The target was the Gnk2-homologous domain of the putative cysteine-rich receptor-like protein kinase At4g11521 from Arabidopsis thaliana.

Target sequence: QTCFNGYFKPNGTYDLNRRRILSSLASKVTAHNGFYSSTIGQNPNQMFIISMCIPGTKPERCSDCIKGSTDGLLRSCPNQTVGYVWPDCCMVRYSNISF

Starting minibinder: MEEEEEEEEEAEEIFKEIVRLFFQLYRAVQKAPKKSKDHPKLEEKLFGPLERLVKIASSGGSVEELEELKEDMEELKEEIKEVVEKEEKQ

Backbone model:
Amino acid sequence: QTCFNGYFKPNGTYDLNRRRILSSLASKVTAHNGFYSSTIGQNPNQMFIISMCIPGTKPERCSDCIKGSTDGLLRSCPNQTVGYVWPDCCMVRYSNISF
Amino acid sequence: MEEEEEEEEEAEEIFKEIVRLFFQLYRAVQKAPKKSKDHPKLEEKLFGPLERLVKIASSGGSVEELEELKEDMEELKEEIKEVVEKEEKQ
């Protein structure tokens, strides 16, 4: 729901890295007990991902929340280098700014 | 020996409390009027603590590190509440 910072080239390397991790994020978060963070790619196309669900959220609900969130980010943030969304039981944030 | 297992369980529970607190903080920020010049600054205040949480998670953080982060986040929660309350009265 929030997109900001710079812009990336659609279908460029940063966008491909973003799409790759967002497509698998739900399974990664549920496999890591509801919290997942990672660095994807290399400079200048490196990105940082974090996603989590509220503790106690059932795996199916956590997965559904993250899948909806990643679909929403791809629609709402078509070319921004930072995007995040924080619905009721989960959050997803991708960024070109390191932690 | 049982003390080490108890500290790991304590750290895990504090970690969960911190995650819940992040969701509470975000919802508190969303109560601020979007036209307020303080609203973007409030959202930015969440990213420092989020960065600290990621670093702690990757290093297998201690109870002390997690407690310090939690205390800082509780202070931030009160700061956010004060800003929101001030803007509601205007």
């Amino acid at each position: 729901q929030t997109c900001f910072n710079g812009y990336f080239k659609p279908n460029g390397t940063y966008d491909l890295n973003r799409r790759r991790i967002l497509s698998s994020l739900a399974s990664k978060v549920t496999a890591h007990n509801g919290f997942y963070s990672s660095t994807i790619g290399q400079n200048p196309n490196q990105m940082f991902i974090i996603s989590m669900c509220i503790p106690g959220t059932k795996p199916e609900r956590c997965s559904d929340c993250i899948k909806g969130s990643t679909d929403g980010l791809l629609r709402s943030c078509p070319n921004q280098t930072v995007g995040y969304v924080w619905p009721d039981c989960c959050m997803v944030r991708y960024s070109n700014i390191s932690f | 020996m049982e003390e080490e297992e108890e500290e790991e369980e304590e750290a895990e529970e504090i970690f969960k409390e911190i995650v819940r607190l992040f969701f509470q903080l975000y919802r508190a920020v969303q109560k601020a009027p979007k036209k307020s010049k303080d609203h973007p600054k409030l959202e930015e205040k969440l990213f420092g603590p989020l960065e600290r949480l990621v670093k702690i998670a990757s290093s297998g953080g201690s109870v002390e590190e997690l407690e310090e982060l939690k205390e800082d986040m509780e202070e931030l929660k009160e700061e956010i509440k004060e800003v929101v309350e001030k803007e509601e009265k205007q």

All structures and outcomes described here were predicted by computer, and none was tested experimentally.

Against the target, the F23V+E51Y variant was predicted to perform far worse than its parent, the starting design. In binder helix 1, F23 had nestled among target M52, C53, I54, W86 and C89 through M91, whereas valine reached only target P55. Binder Y51, in helix 2, added contacts with target I50 and S98, but the binder shifted position, plausibly because the missing ring had anchored it.

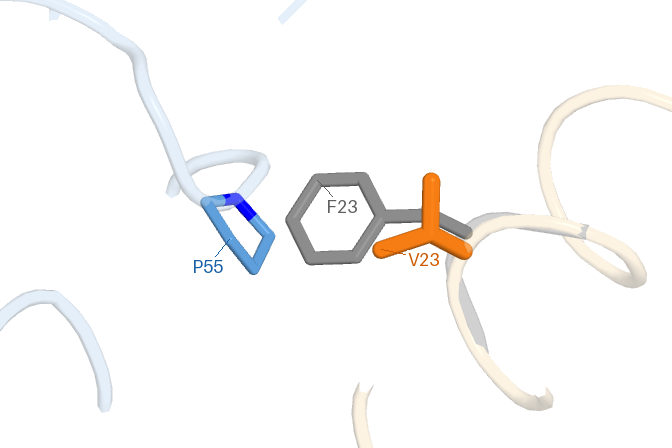
F23V near target P55, with the old binder laid onto the new pose; the old side chain is gray, the new one orange and target residues blue. In every panel, a dashed line is a polar contact in that particular model; some don't hold up in repeat predictions, and the text doesn't count them.

For Y26N+M73A, the computed call was no difference, and the parent was kept. Binder Y26 had rested against target W86; asparagine preserved that contact and hydrogen-bonded to its backbone, suggesting that a ring was dispensable here. Binder position 73, in helix 3, had no lasting contact with the target in either form.

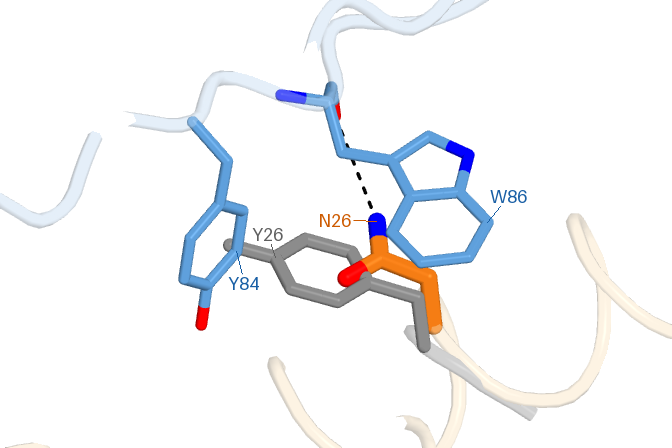
Y26N beside target Y84 and W86.

V19Y+R27K gave a much looser predicted binder than the parent. In helix 1, tyrosine kept valine's contacts with target M52 and P55 and added target F35. Binder R27 had formed a salt bridge and a backbone hydrogen bond with target D88, which lysine only grazed. Positive charge alone may not replace arginine's reach and hydrogen bonding, though the bulky tyrosine could also have hurt.

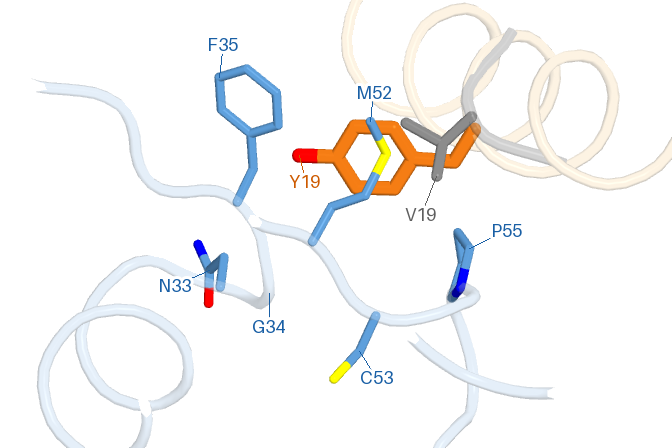
V19Y with target F35, M52 and P55.

When V19T+F22A was applied, modelled binding stayed flat, and neither substitution was kept. Threonine, similar in shape to valine, still met target M52 and P55. Alanine at binder position 22 lost target M52 but retained W86, which binder L50 now also touched. This ring seemed easier to spare than its neighbor, F23.

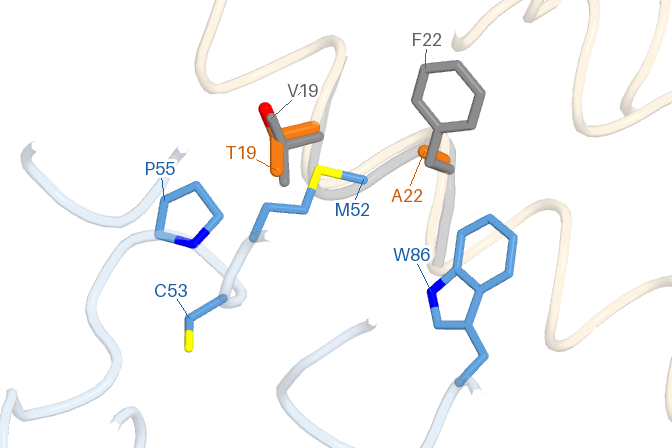
V19T+F22A with target M52, P55 and W86.

R27I+L46F was a predicted regression from the parent. Isoleucine, short and nonpolar, could not reproduce arginine's bonds to target D88, while phenylalanine in binder helix 2 leaned on target W86 as leucine had. The lost polar interactions were the likelier cause.

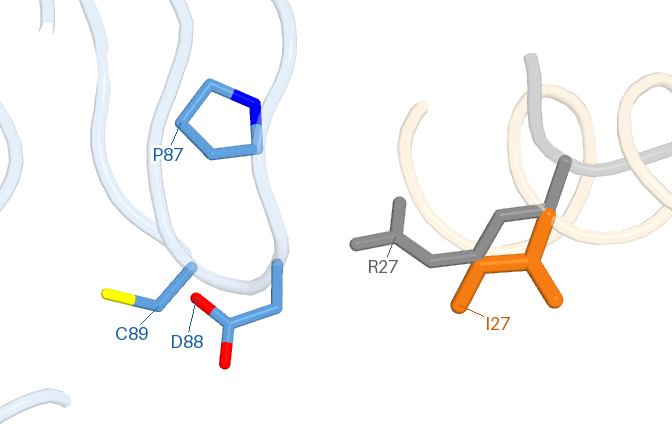
R27I near target P87, D88 and C89.

The computed affinity of V19I+E43S came out even with that of the parent, which was retained. Isoleucine maintained valine's contacts with target M52 and P55. In binder helix 2, serine scarcely reached target Y84, to which glutamate had hydrogen-bonded, so that bond appeared to contribute little.

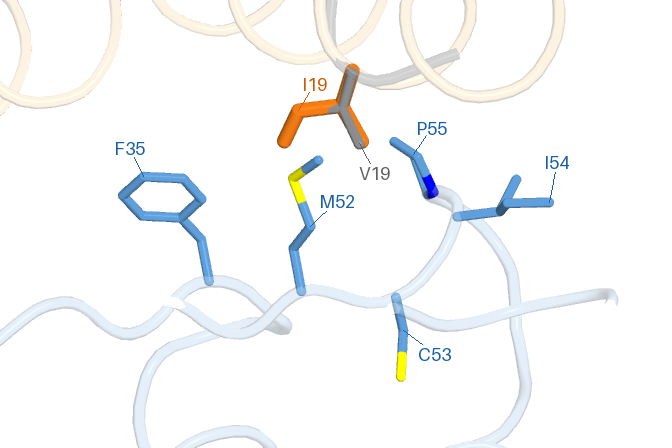
V19I with target F35, M52 and P55.

The V19M+F23N form was predicted to perform far worse than the parent. It could not be placed reliably on the target, so there were no new contacts to compare. Putting a polar amide where binder F23 had met hydrophobic target residues such as M52, I54 and M91 probably did the damage, although methionine's effect was not separated.

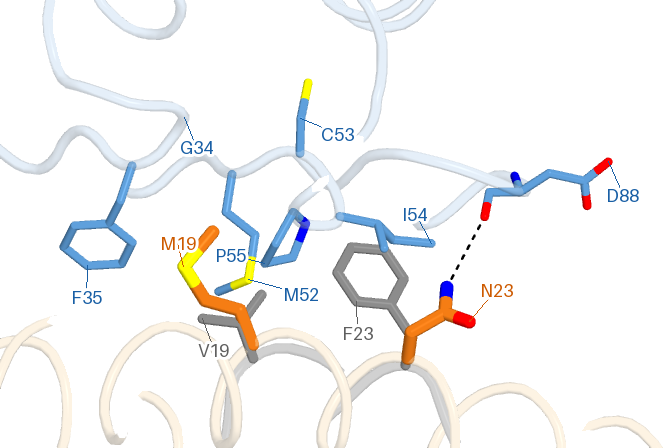
V19M+F23N with target M52, I54, P55 and D88.

For Y26V+V54A, the prediction was better binding, and this variant became the parent. Binder V26 still touched target W86, while alanine in helix 2 kept target F99 but gave up S37 and I50. Elsewhere, binder E43, F47 and L50 gained target W86, F4 and M91, respectively, and binder F23 lost W86. Smaller side chains may have let the helices settle more snugly, but neither substitution could be credited alone.

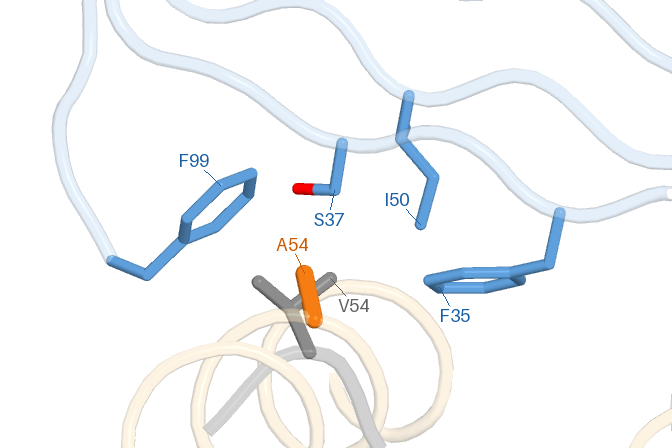
V54A with target F35, S37, I50 and F99.

K16E+L50I yielded a binder modelled to be as tight as the new parent, and was not carried forward. Binder position 16 lay against target P55 with either charge, suggesting that charge mattered little there. Isoleucine at binder position 50 kept leucine's contact with the target's own I50 but lost target M91, which binder F22 picked up.

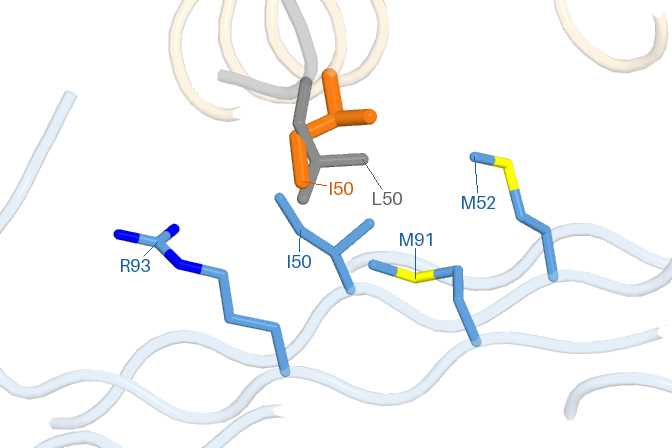
Binder L50I with target I50, M52, M91 and R93.

With F23Y+Q30V applied, predicted binding dropped sharply. Tyrosine hydrogen-bonded to the target backbone at P87, C90 and M91 but lost phenylalanine's contacts with target M52 and C53, and binder R27 lost its backbone bonds to target P87 and D88. Binder Q30 had only brushed target W86, and valine made no stable contact. Accommodating the hydroxyl probably cost more than its new bonds returned.

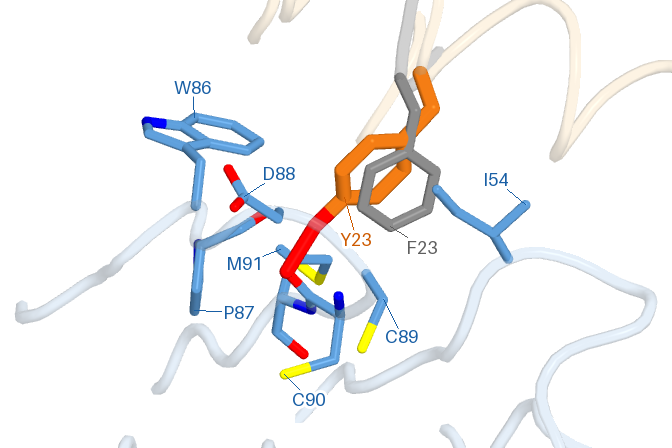
F23Y with target I54, P87, C90 and M91.

F22T+R27K marked a step back from the parent in predicted binding. Threonine retained target M52 but lost W86. Lysine again hardly reached target D88 and lacked arginine's hydrogen bonds to that loop's backbone. Since alanine had been tolerated at binder position 22 in the starting design, suspicion fell mainly on the lysine.

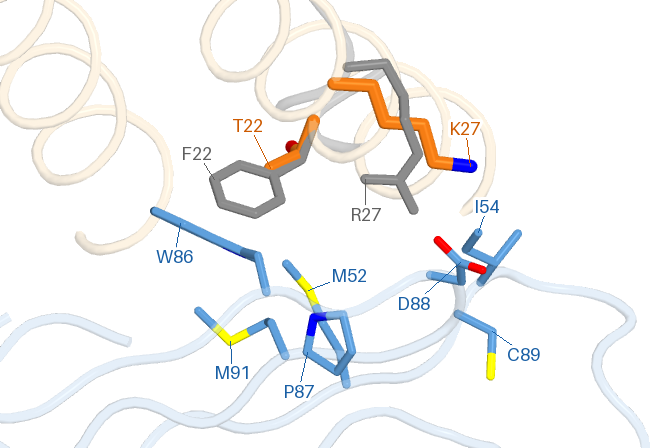
F22T+R27K with target M52, W86, P87 and D88.

The modelled affinity of F22M+R27M came out far behind the parent's. Binder M22 kept target W86 but lost M52, and binder M27, with no side-chain hydrogen bond donor, let go of target P87 and D88. This again pointed to arginine's polar tip, though the contacts did not explain why the drop was so large.

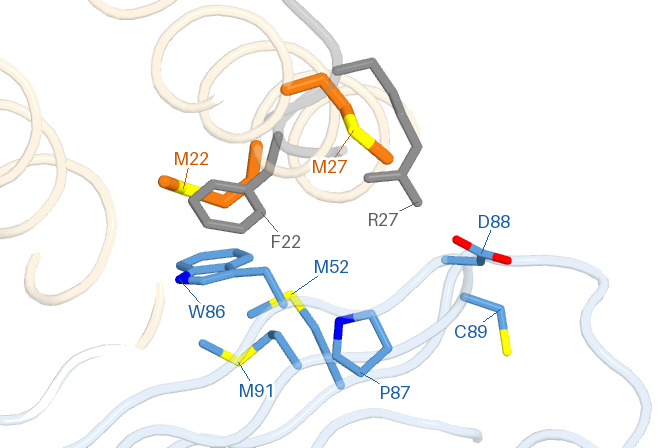
F22M+R27M with target M52, W86, P87 and D88.

The R27L+L46I variant was expected to perform worse against the target than the parent. Isoleucine preserved binder position 46's contact with target W86, but leucine at position 27 forfeited the bonds to target P87 and D88. A hydrophobic side chain has little to offer backbone carbonyls and an aspartate, which likely explained the loss.

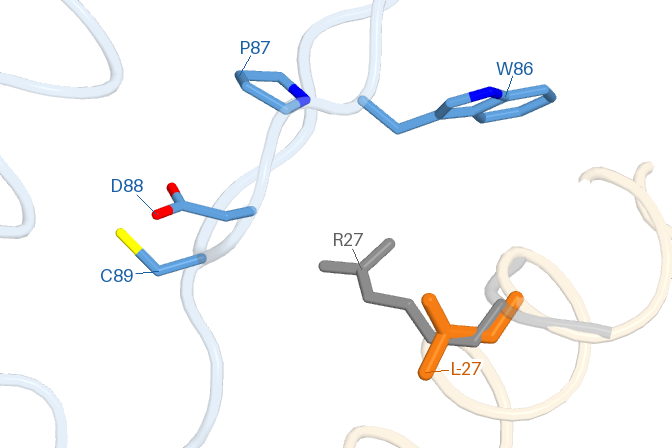
R27L near target W86, P87 and D88.

For V26N+L50I, the computed call was weaker binding than the parent's. Asparagine still met target W86, and isoleucine added W86 to leucine's contacts with target I50 and M91. However, binder F22, R27 and E43 lost their links to target M52, P87 and W86, respectively. Because L50I had been tolerated alongside K16E, asparagine was the likelier liability, perhaps suiting the tryptophan less well than nonpolar valine did.

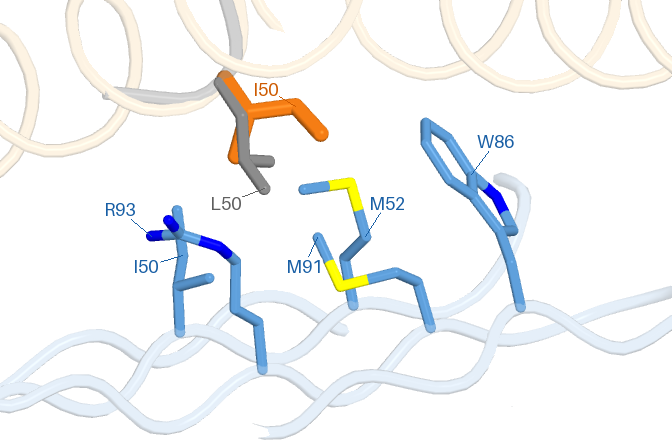
Binder L50I with target I50, W86 and M91.

F23Y+F47L produced a binder predicted to be far looser than the parent. Tyrosine hydrogen-bonded to the backbone of target C90 but gave up target M52, C53 and M91. In binder helix 2, leucine touched target R93 in place of the aromatic F4 and Y84. The steep decline in both F23Y variants suggested that a hydroxyl fitted this hydrophobic site poorly, though losing the ring at binder position 47 may have added to it.

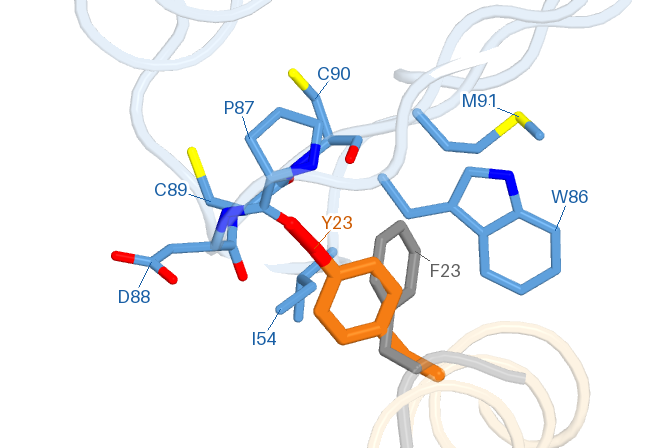
F23Y with target I54, C89, C90 and M91.

When A57V+E88L was applied, predicted binding went up, and the variant became the parent. Valine in binder helix 2 touched target F35 as alanine had, possibly covering more of the ring. Binder E43 gained packing against target Y84 and binder A54 reached target I50, while binder F23 lost target C53. Binder position 88, in helix 3, made no lasting contact before or after, but an indirect contribution could not be excluded.

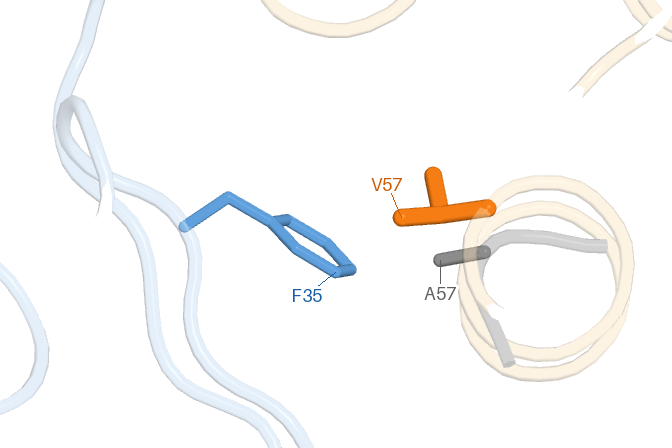
A57V beside target F35.

V26N+K55R was a modelled setback relative to this parent. Asparagine stayed against target W86, and arginine in binder helix 2 met target F99 as lysine had. Binder E43 and F47 both lost target W86, although binder F23 regained it along with target C53. Asparagine again seemed to support the packing around the tryptophan less well than valine, but arginine's share was unknown.

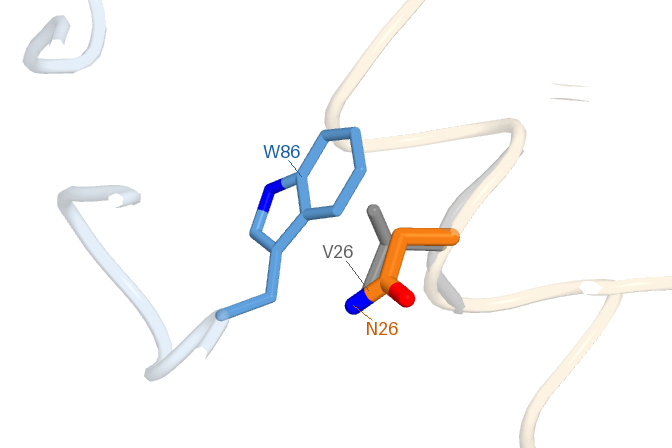
V26N beside target W86.

The best design overall carried Y26V+V54A+A57V+E88L. It was predicted to bind better than the starting design, with a confidently modelled interface.

Final minibinder: MEEEEEEEEEAEEIFKEIVRLFFQLVRAVQKAPKKSKDHPKLEEKLFGPLERLAKIVSSGGSVEELEELKEDMEELKEEIKEVVEKELKQ

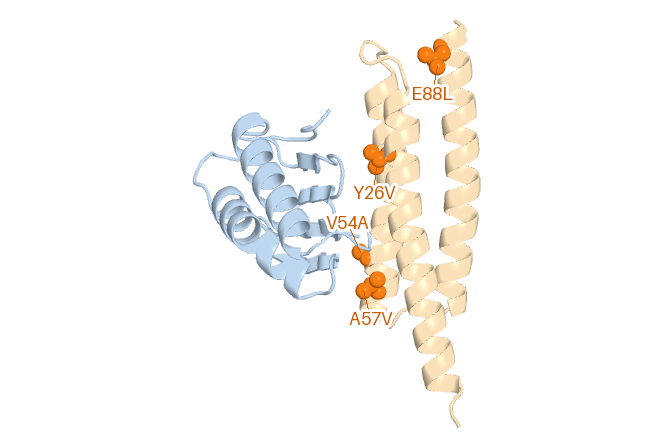
The whole final complex, with the target pale blue, the binder pale orange and the side chains that differ from the start as orange spheres.

For this target, the predictions favored a largely hydrophobic face on binder helices 1 and 2, anchored by phenylalanine at position 23 among target M52, I54 and C89 through M91. Every variant with valine, asparagine or tyrosine there fared far worse. They also favored arginine at binder position 27, near target P87 and D88, over lysine or hydrophobic residues, although its bonds to that loop were not among the final model's contacts.

Around these positions, the predictions preferred compact nonpolar side chains: binder V26 against target W86 together with binder A54 against target I50 and F99, and binder V57 against target F35, which arrived with L88 outside the interface. Asparagine in place of binder V26 was best avoided. Binder L46, F47 and L50 completed the hydrophobic face, while positions 16, 19, 22, 43 and 50 each accepted at least one substitution with little change in predicted binding.